The target was the MSMEG_0570 family nitrogen starvation response protein from Bacteroidota, possibly one domain of it: MPEVNVTIEWPDKQKDSIYSPSTVLLQYIKSGDSLSIQDFDERISQALQLASQRVYERYGFECTSAMGELARLKARMASINDKNQLIKIL
The starting binder was a nanobody (VHH) of 116 residues: EVQLVESGGGQVETGGSLRLSCQASGSTSSILVIAWFRQRPGKEREFVATIVFINGSITYGSSVKGRFTISRDNAKSTVYLQMNSLKPEDTAVYYCYAWTPLGESWGQGTQVTVSS

The two are predicted to dock like this:
């Protein structure tokens, strides 16, 4: 499976790079989007869990990179109380 | 379920150092990430540092980068935050945070006060 990296901008203007072991991420977030924290959380959770599942189905082992990225992003979003703030997908 | 207890807070002078500890208990093998947050007086809770257990990745907030170090002791299910070169603006309640696929947990917080 081809891997992919997507660059985003947090509401405080910090840039971040999201790794996925599967291009399935591109079905959930697209360059040019502006997403609320709530919407982004839902999309990234679904995308990275599916990517992890596809790696497991193909190779027979858990994908630590996809679940690690999800965990990292969950922690980063936990400090953002206003879930209407926007993340830009670059 | 995961429980978190912070310790190591206190009062210290500007330029000083403190080491915070976050002790995890319960279903600790399910933890994928531990992070530190802080809440300064009158401010929203802000991100300080993250250590991703599953792959070892570490991230810092911009205001603490270069001064704070997050580390882990797997044998004790403990995560540390070494805070050096402390400033009055580091005065806050510091919270430990853990995330699993089944949910998140927060500690009770530990007060850090940096005097001028």
């Amino acid at each position: 499976m081809p891997e992919v990296n997507v660059t985003i901008e947090w509401p405080d203007k910090q840039k971040d790079s999201i790794y996925s072991p599967s291009t399935v991420l591109l079905q959930y977030i697209k360059s040019g989007d502006s997403l609320s924290i709530q919407d982004f959380d839902e999309r990234i959770s679904q995308a990275l869990q599916l990517a992890s599942q596809r790696v497991y189905e193909r190779y027979g082992f858990e994908c630590t990179s996809a679940m690690g990225e999800l965990a990292r992003l969950k922690a980063r979003m936990a400090s953002i109380n206003d879930k209407n703030q926007l993340i830009k997908i670059l | 379920e995961v429980q978190l207890v912070e310790s190591g807070g206190g009062q210290v002078e500007t330029g000083g150092s403190l080491r915070l500890s976050c002790q995890a208990s319960g279903s600790t093998s399910s933890i994928l990430v531990i992070a530190w947050f802080r809440q300064r007086p009158g401010k929203e809770r802000e991100f300080v540092a993250t250590i991703v257990f599953i792959n070892g990745s570490i991230t810092y907030g911009s205001s603490v980068k270069g001064r704070f170090t997050i580390s882990r002791d797997n044998a004790k299910s403990t995560v540390y935050l070494q805070m050096n070169s402390l400033k009055p603006e580091d005065t806050a309640v510091y919270y430990c945070y853990a995330w699993t696929p089944l949910g998140e947990s927060w500690g009770q917080g530990t007060q850090v006060t940096v005097s001028s």

The structures and the rankings of binding described here all came from computation, and no experiment stands behind them. Residues are numbered sequentially along each chain, not by an antibody scheme.

The target site was largely helical, running from Thr64 to Ala78. Met67, Gly68, Leu70, Ala71, Ala75 and Ala78 gave it a nonpolar face, with Glu69, Arg72, Lys74 and Arg76 supplying charge. Strand residues Gln14 to Tyr19 and loop residues Glu62 and Ser79 lay at its margins. In the starting model, binder Leu32 and Val33 (CDR1), Val52 and Ile54 (CDR2), and Tyr97 and Trp99 (CDR3) covered the helical face, while framework residues Phe37, Phe47 and Trp106 reached Arg76, Ala78 and Ser79.

The first design combined I54R and S57R in CDR2 with T100S in CDR3. Once it was considered, binding was predicted to increase relative to the starting baseline. Ile54 had rested on target Thr64, Met67 and Gly68; Arg54 kept only Thr64 but formed a salt bridge with Glu62. Ser57 had made no steady contact, whereas Arg57 paired with Glu69, despite lying near the like-charged Arg72. Residue 100 touched nothing steadily in either form. The new charge pairs probably helped, though the substitutions were not separated. This design became the baseline.

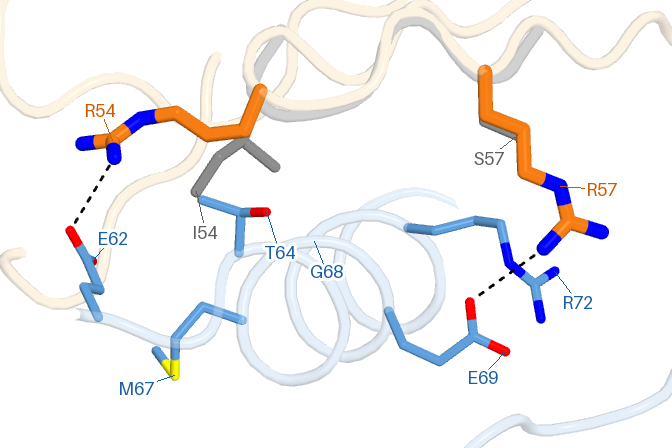
Close-up of I54R and S57R, with the old side chains gray, the new ones orange and target residues including Glu62, Glu69 and Arg72 blue. Only one of the repeated predictions is pictured each time, with dashes for its possible hydrogen bonds; the text follows the consensus of the predictions, so the two can differ.

V52T replaced one small CDR2 side chain with another. With it, the target was predicted to be bound better than by the baseline. Val52 had contacted target Gly68 and Arg72; Thr52 kept only Gly68, so the contacts did not explain the gain. Threonine is close to valine in size but polar, which may suit a spot beside a charged residue. Thr52 was carried forward.

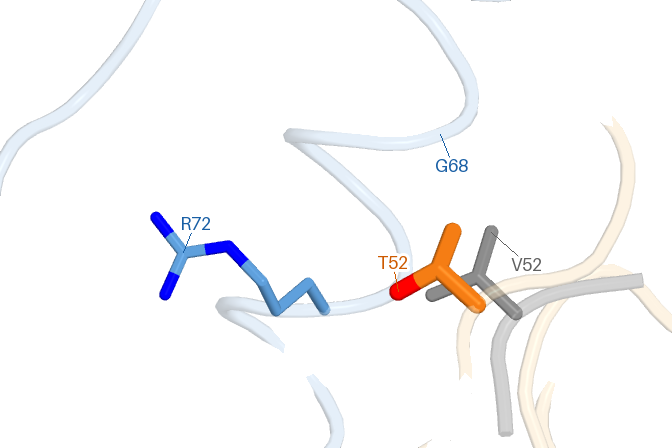
Close-up of V52T beside target residues Gly68 and Arg72.

The next design paired R57T in CDR2 with Y97N in CDR3. On this pair, predicted binding suffered badly. In the baseline, Arg57 formed salt bridges with target Asp16 and Glu69 and its side chain hydrogen-bonded to the backbone of Ser17, while Tyr97 lay against Ala75 and Ala78. The model gave no reliable placement for the variant, so its new contacts could not be read. Both replacements were smaller, and threonine carries no charge to offer the two acids. The baseline stood.

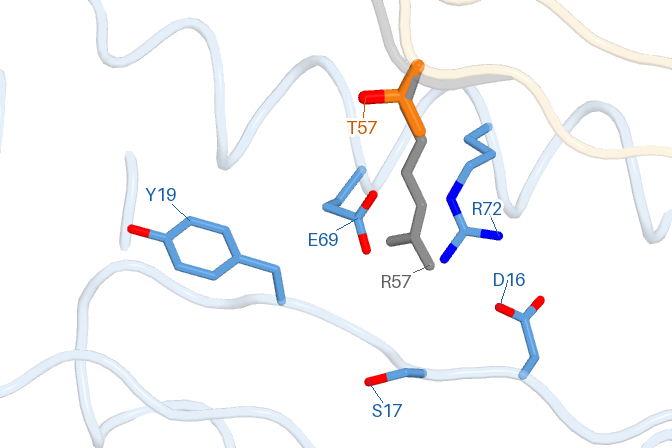
Close-up of R57T laid onto the earlier design's pose, near target residues Asp16, Ser17 and Glu69.

R57W tested the same CDR2 position alone. What it did to predicted binding was weaken it greatly. Trp57 contacted target Tyr19, Ser65 and Glu69, but both salt bridges and the hydrogen bond to Ser17 were gone. Elsewhere, Leu32 lost Ala71 and the backbone of Tyr60 lost its hydrogen bond to Gln14. A large aromatic group evidently could not replace a positive charge between two acids. The baseline was kept.

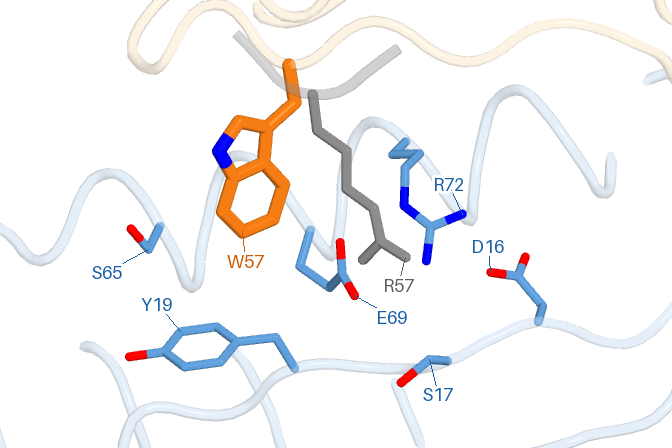
Close-up of R57W among target residues Asp16, Tyr19, Ser65 and Glu69.

L32I and V33L in CDR1 were then joined by N55G in CDR2. The call for this trio was predicted binding down. Ile32 kept target Ala71 but lost Met67; Leu33 kept Ala71 but exchanged Ala75 for Arg72. Asn55 had made only a marginal contact with Ser65, and Gly55 made none that lasted. Arg57 also lost Asp16 and Ser17. One plausible factor was the poorer match of a nonpolar Leu33 to charged Arg72, but the three effects could not be divided. The design was not adopted.

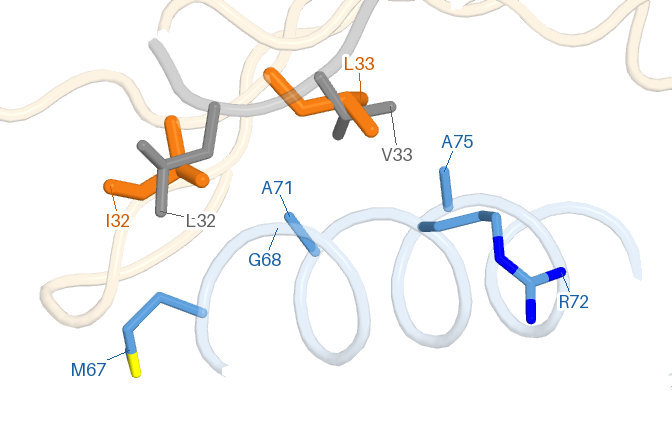
Close-up of L32I and V33L facing target residues Met67, Ala71, Arg72 and Ala75.

Three CDR2 substitutions followed together: R54I, N55G and R57G. The computed annotation was that they made the binder bind the target worse. Ile54 held target Thr64 and added Met67, yet Gly57 had no steady contact where Arg57 had engaged Asp16, Ser17 and Glu69. Thr52 moved from Gly68 to Arg72, and Tyr60 lost its backbone hydrogen bond to Gln14. The added nonpolar contact probably did not repay the lost charge pairing. The baseline did not change.

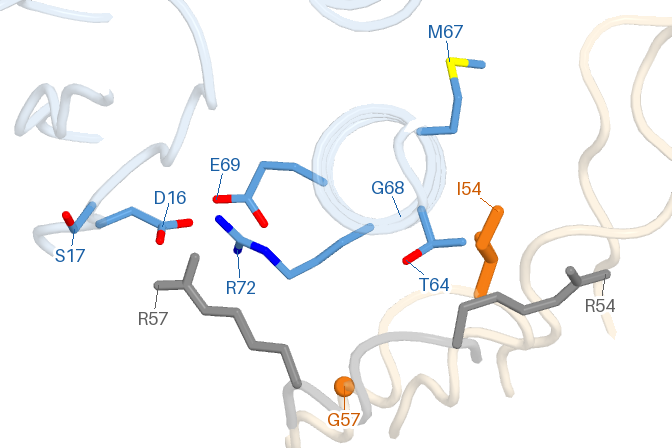
Close-up of R54I and R57G near target residues Asp16, Thr64, Met67 and Glu69.

R54I returned with R57S, leaving Asn55 in place. Once this design was considered, binding was predicted to decrease sharply relative to the baseline. Ile54 again contacted target Thr64 and Met67, while Ser57 reached nothing steadily. The hydrogen bond from the backbone of Tyr60 to Gln14 was lost as well. Serine is polar but uncharged and short, so it probably could not stand in for arginine opposite Asp16 and Glu69. The baseline was retained.

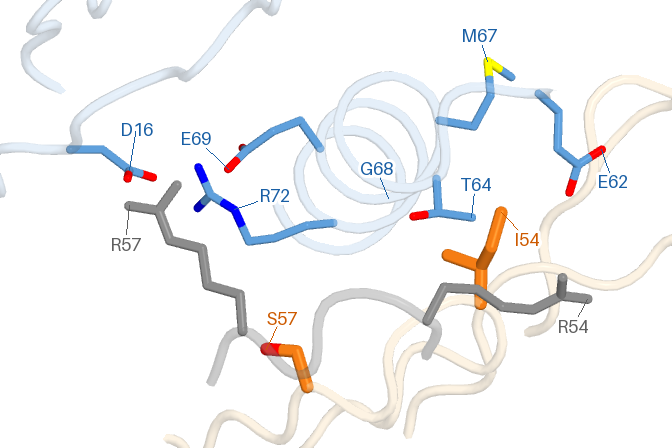
Close-up of R54I and R57S near target residues Asp16, Glu62, Met67 and Glu69.

T52I in CDR2 was combined with Y97R in CDR3. With both, the target was predicted to be bound far worse than by the baseline. Ile52 held target Gly68 and added Arg72, but Arg97 lost the contacts that Tyr97 had made with Ala75 and Ala78. Arg54 gained a hydrogen bond to Thr64, while Arg57 no longer lay against Arg72. A charged side chain was probably a poor match for the two alanines, although the pair left each share unresolved. The design was set aside.

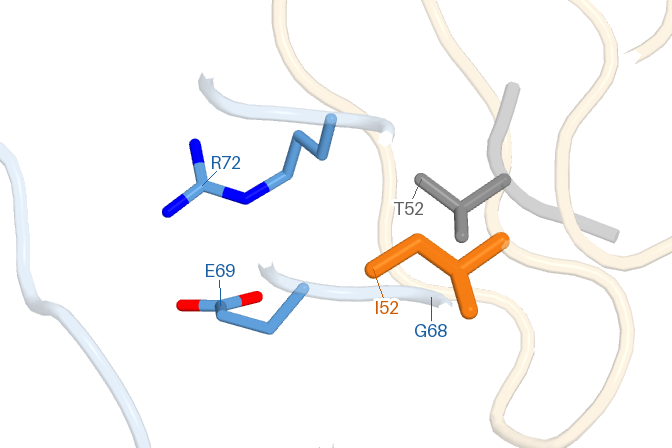
Close-up of T52I near target residues Gly68, Glu69 and Arg72.

The following design carried L32F in CDR1, T50V in CDR2 and W99F in CDR3. On this set, predicted binding suffered severely. Leu32 had covered target Met67 and Ala71, Trp99 had covered Leu70, Ala71 and Lys74, and Thr50 had made only marginal contact with Arg72 and Ala75. No dependable pose emerged, so the contacts could not explain the loss or assign it to one position. The baseline remained.

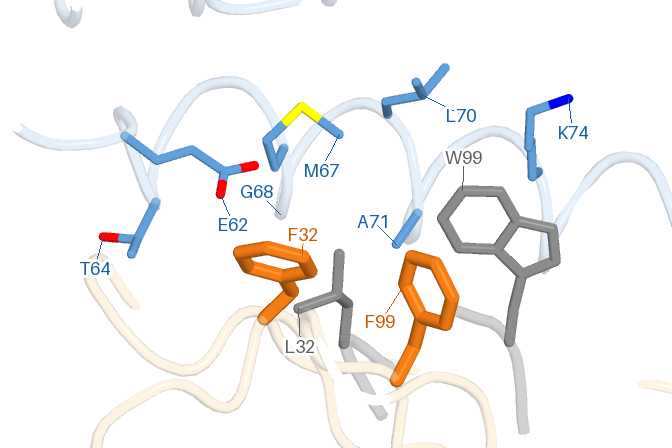
Close-up of L32F and W99F near target residues Met67, Leu70, Ala71 and Lys74.

T52L, R54I and R57G changed three CDR2 positions at once. What they did to predicted binding was weaken it. Leu52 left target Gly68 for Ala71 and Arg72, Ile54 contacted Thr64 and Met67, and Gly57 gave up every steady contact of Arg57. Leu32 also lost Ala71. The missing positive charge opposite Asp16 and Glu69 again offered a likely partial reason. The baseline was unchanged.

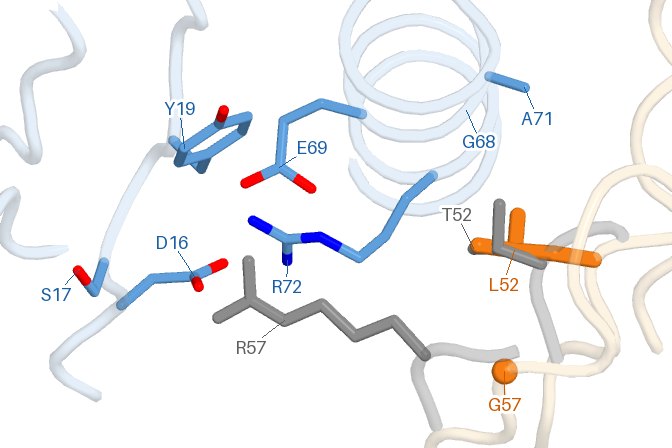
Close-up of T52L and R57G near target residues Asp16, Gly68, Glu69 and Arg72.

L32W in CDR1 was tried with G56S in CDR2. The call here was predicted binding up. Trp32 contacted the same target residues as Leu32, Met67 and Ala71, and its larger aromatic surface may have covered them more fully. Residue 56 made no steady contact before or after. Asn55 gained Thr64 and Ser65, and Thr52 gained Arg72, while Arg57 lost its salt bridge with Asp16 and kept the one with Glu69. The two substitutions were not separated, but both entered the new baseline.

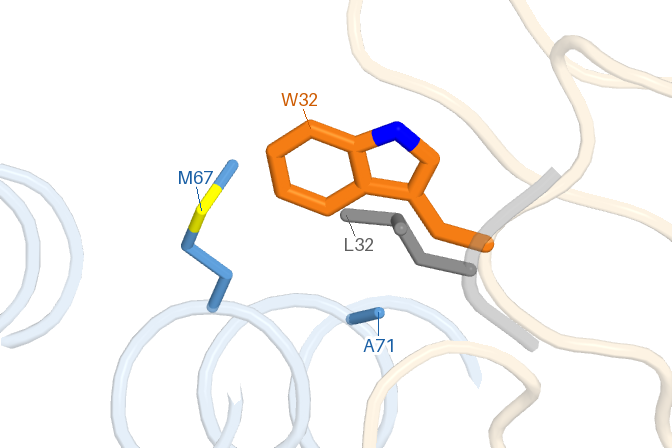
Close-up of L32W against target residues Met67 and Ala71.

T52R and R57P then altered two CDR2 positions. The computed annotation was that they made the binder bind the target far worse. Thr52 had rested on target Gly68 and Arg72, and Arg57 had paired with Glu69 and hydrogen-bonded to the backbone of Ser17. The variant had no reliable pose to compare. Arg52 would put a positive charge near Arg72 while Pro57 removed one from beside Glu69, a plausible double penalty. The baseline stayed in place.

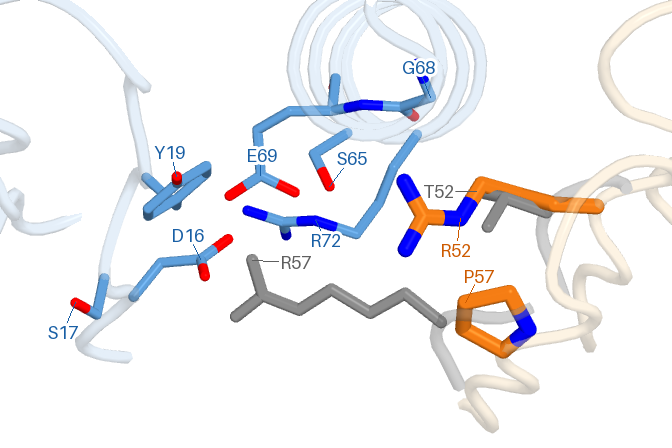
Close-up of T52R and R57P near target residues Ser17, Gly68, Glu69 and Arg72.

W32L and V33A in CDR1 accompanied T52V in CDR2. Once this design was considered, binding was predicted to fall far below the baseline. Leu32 kept target Met67 but lost Ala71, and Ala33 kept Ala71 but lost Ala75. Val52 touched the same Gly68 and Arg72 as Thr52. Asn55 lost Thr64 and Ser65. Smaller CDR1 side chains probably left the nonpolar helix face less well covered. None of the three substitutions was kept.

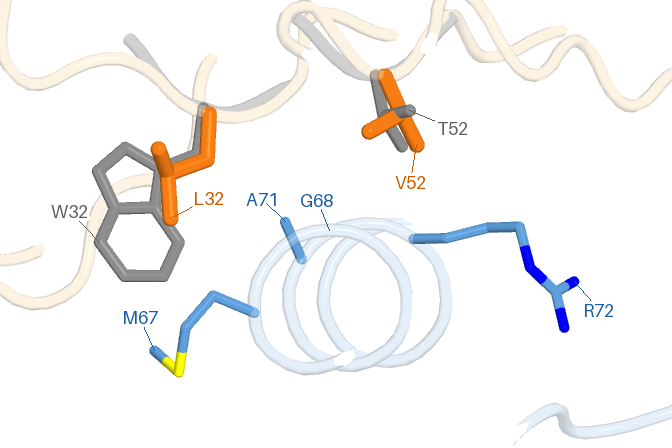
Close-up of W32L and T52V near target residues Met67, Gly68, Ala71 and Arg72.

T52D was a single CDR2 substitution. With it, the target was predicted to be bound far worse than by the baseline. Thr52 had contacted target Gly68 and Arg72; Asp52 came without a trustworthy pose. Attraction to Arg72 might have been expected from the negative charge, so the contacts did not account for the loss. A cost of placing charge at this packed position is one possibility. Thr52 was retained.

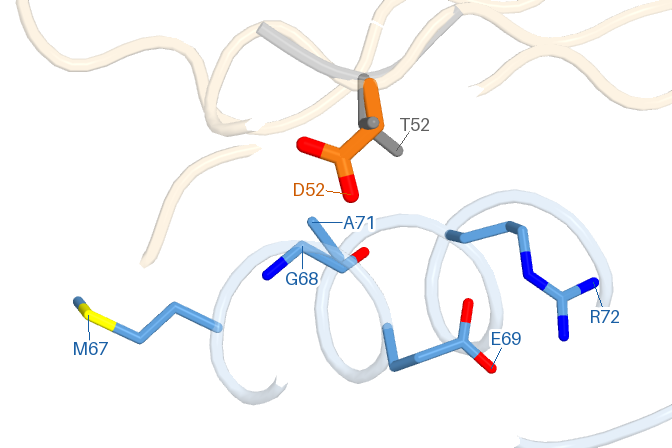
Close-up of T52D laid onto the earlier design's pose, near target residues Gly68, Glu69 and Arg72.

R54M in CDR2 was paired with W99Y in CDR3. On this pair, predicted binding suffered. Met54 kept target Thr64 and Met67 and added Gly68 and Ala71, but lost the salt bridge that Arg54 had made with Glu62. Tyr99 kept Lys74 and lost Ala71. Extra nonpolar contact probably did not offset the missing charge pair and the smaller aromatic group. The baseline was not replaced.

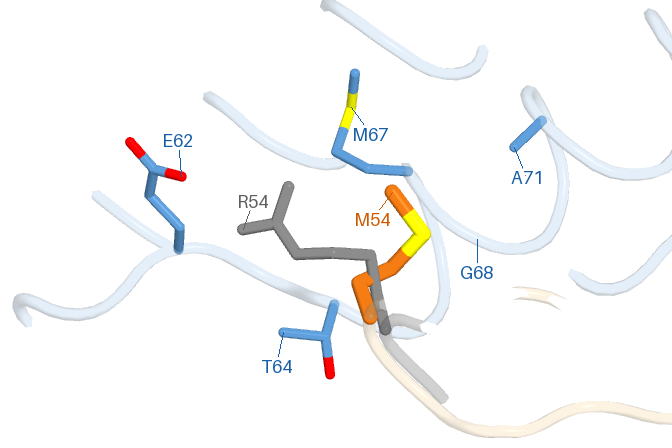
Close-up of R54M near target residues Glu62, Thr64, Met67 and Ala71.

A35V in CDR1 was joined by T52Y in CDR2. What they did to predicted binding was weaken it greatly. Residue 35 made only marginal contact with target Ala75 in both forms, whereas Tyr52 exchanged Gly68 for Ala71 and kept Arg72. The whole pose shifted: Trp32 left Ala71 for Thr64 and Gly68, Val33 lost Ala75, and Phe47 lost Arg76. Tyrosine was probably too bulky for the place threonine had filled. The baseline held.

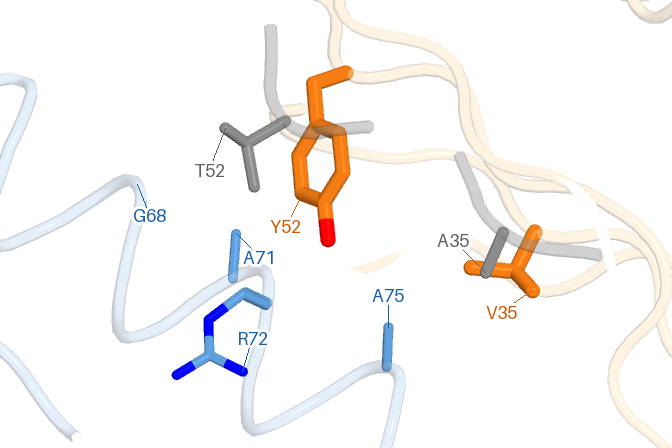
Close-up of A35V and T52Y near target residues Gly68, Ala71, Arg72 and Ala75.

The best design was therefore the one that introduced L32W and G56S, on top of I54R, S57R, T100S and V52T. It was predicted to bind far better than the starting binder, with a confidently modelled interface: EVQLVESGGGQVETGGSLRLSCQASGSTSSIWVIAWFRQRPGKEREFVATITFRNSRITYGSSVKGRFTISRDNAKSTVYLQMNSLKPEDTAVYYCYAWSPLGESWGQGTQVTVSS

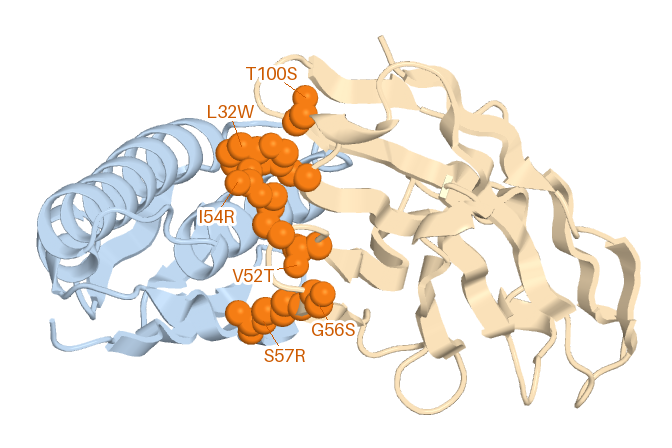
The whole final complex, with the target pale blue, the binder pale orange and the side chains that differ from the start shown as orange spheres.

Taken together, the predictions favored a binder that covers the helix's nonpolar face and pairs with the acids around it. Position 57 favored arginine, opposite Glu69 and near Asp16: tryptophan alone was far worse there, and designs with threonine, serine, glycine or proline also lost, though always alongside other substitutions. Position 54 also favored arginine, within reach of Glu62; isoleucine and methionine gained nonpolar contacts but appeared only in losing combinations. Position 52 favored small, polar threonine. Its gain over valine and the large loss with aspartate were each seen in isolation, while the evidence against arginine and bulkier side chains came from combinations.

Position 32 appeared to favor a broad tryptophan over Met67 and Ala71, although its gain arrived with G56S. Valine at 33, tyrosine at 97 and tryptophan at 99 suited the nonpolar stretch from Ala71 to Ala78, and every design that changed them ranked lower, never with that change alone. Phe37, Phe47 and Trp106 supported the edge near Arg76 and Ala78 but were never varied. The predictions advised against giving up the arginine at 57, placing charge or bulk at 52, and putting polar or charged groups at 97 against the alanines.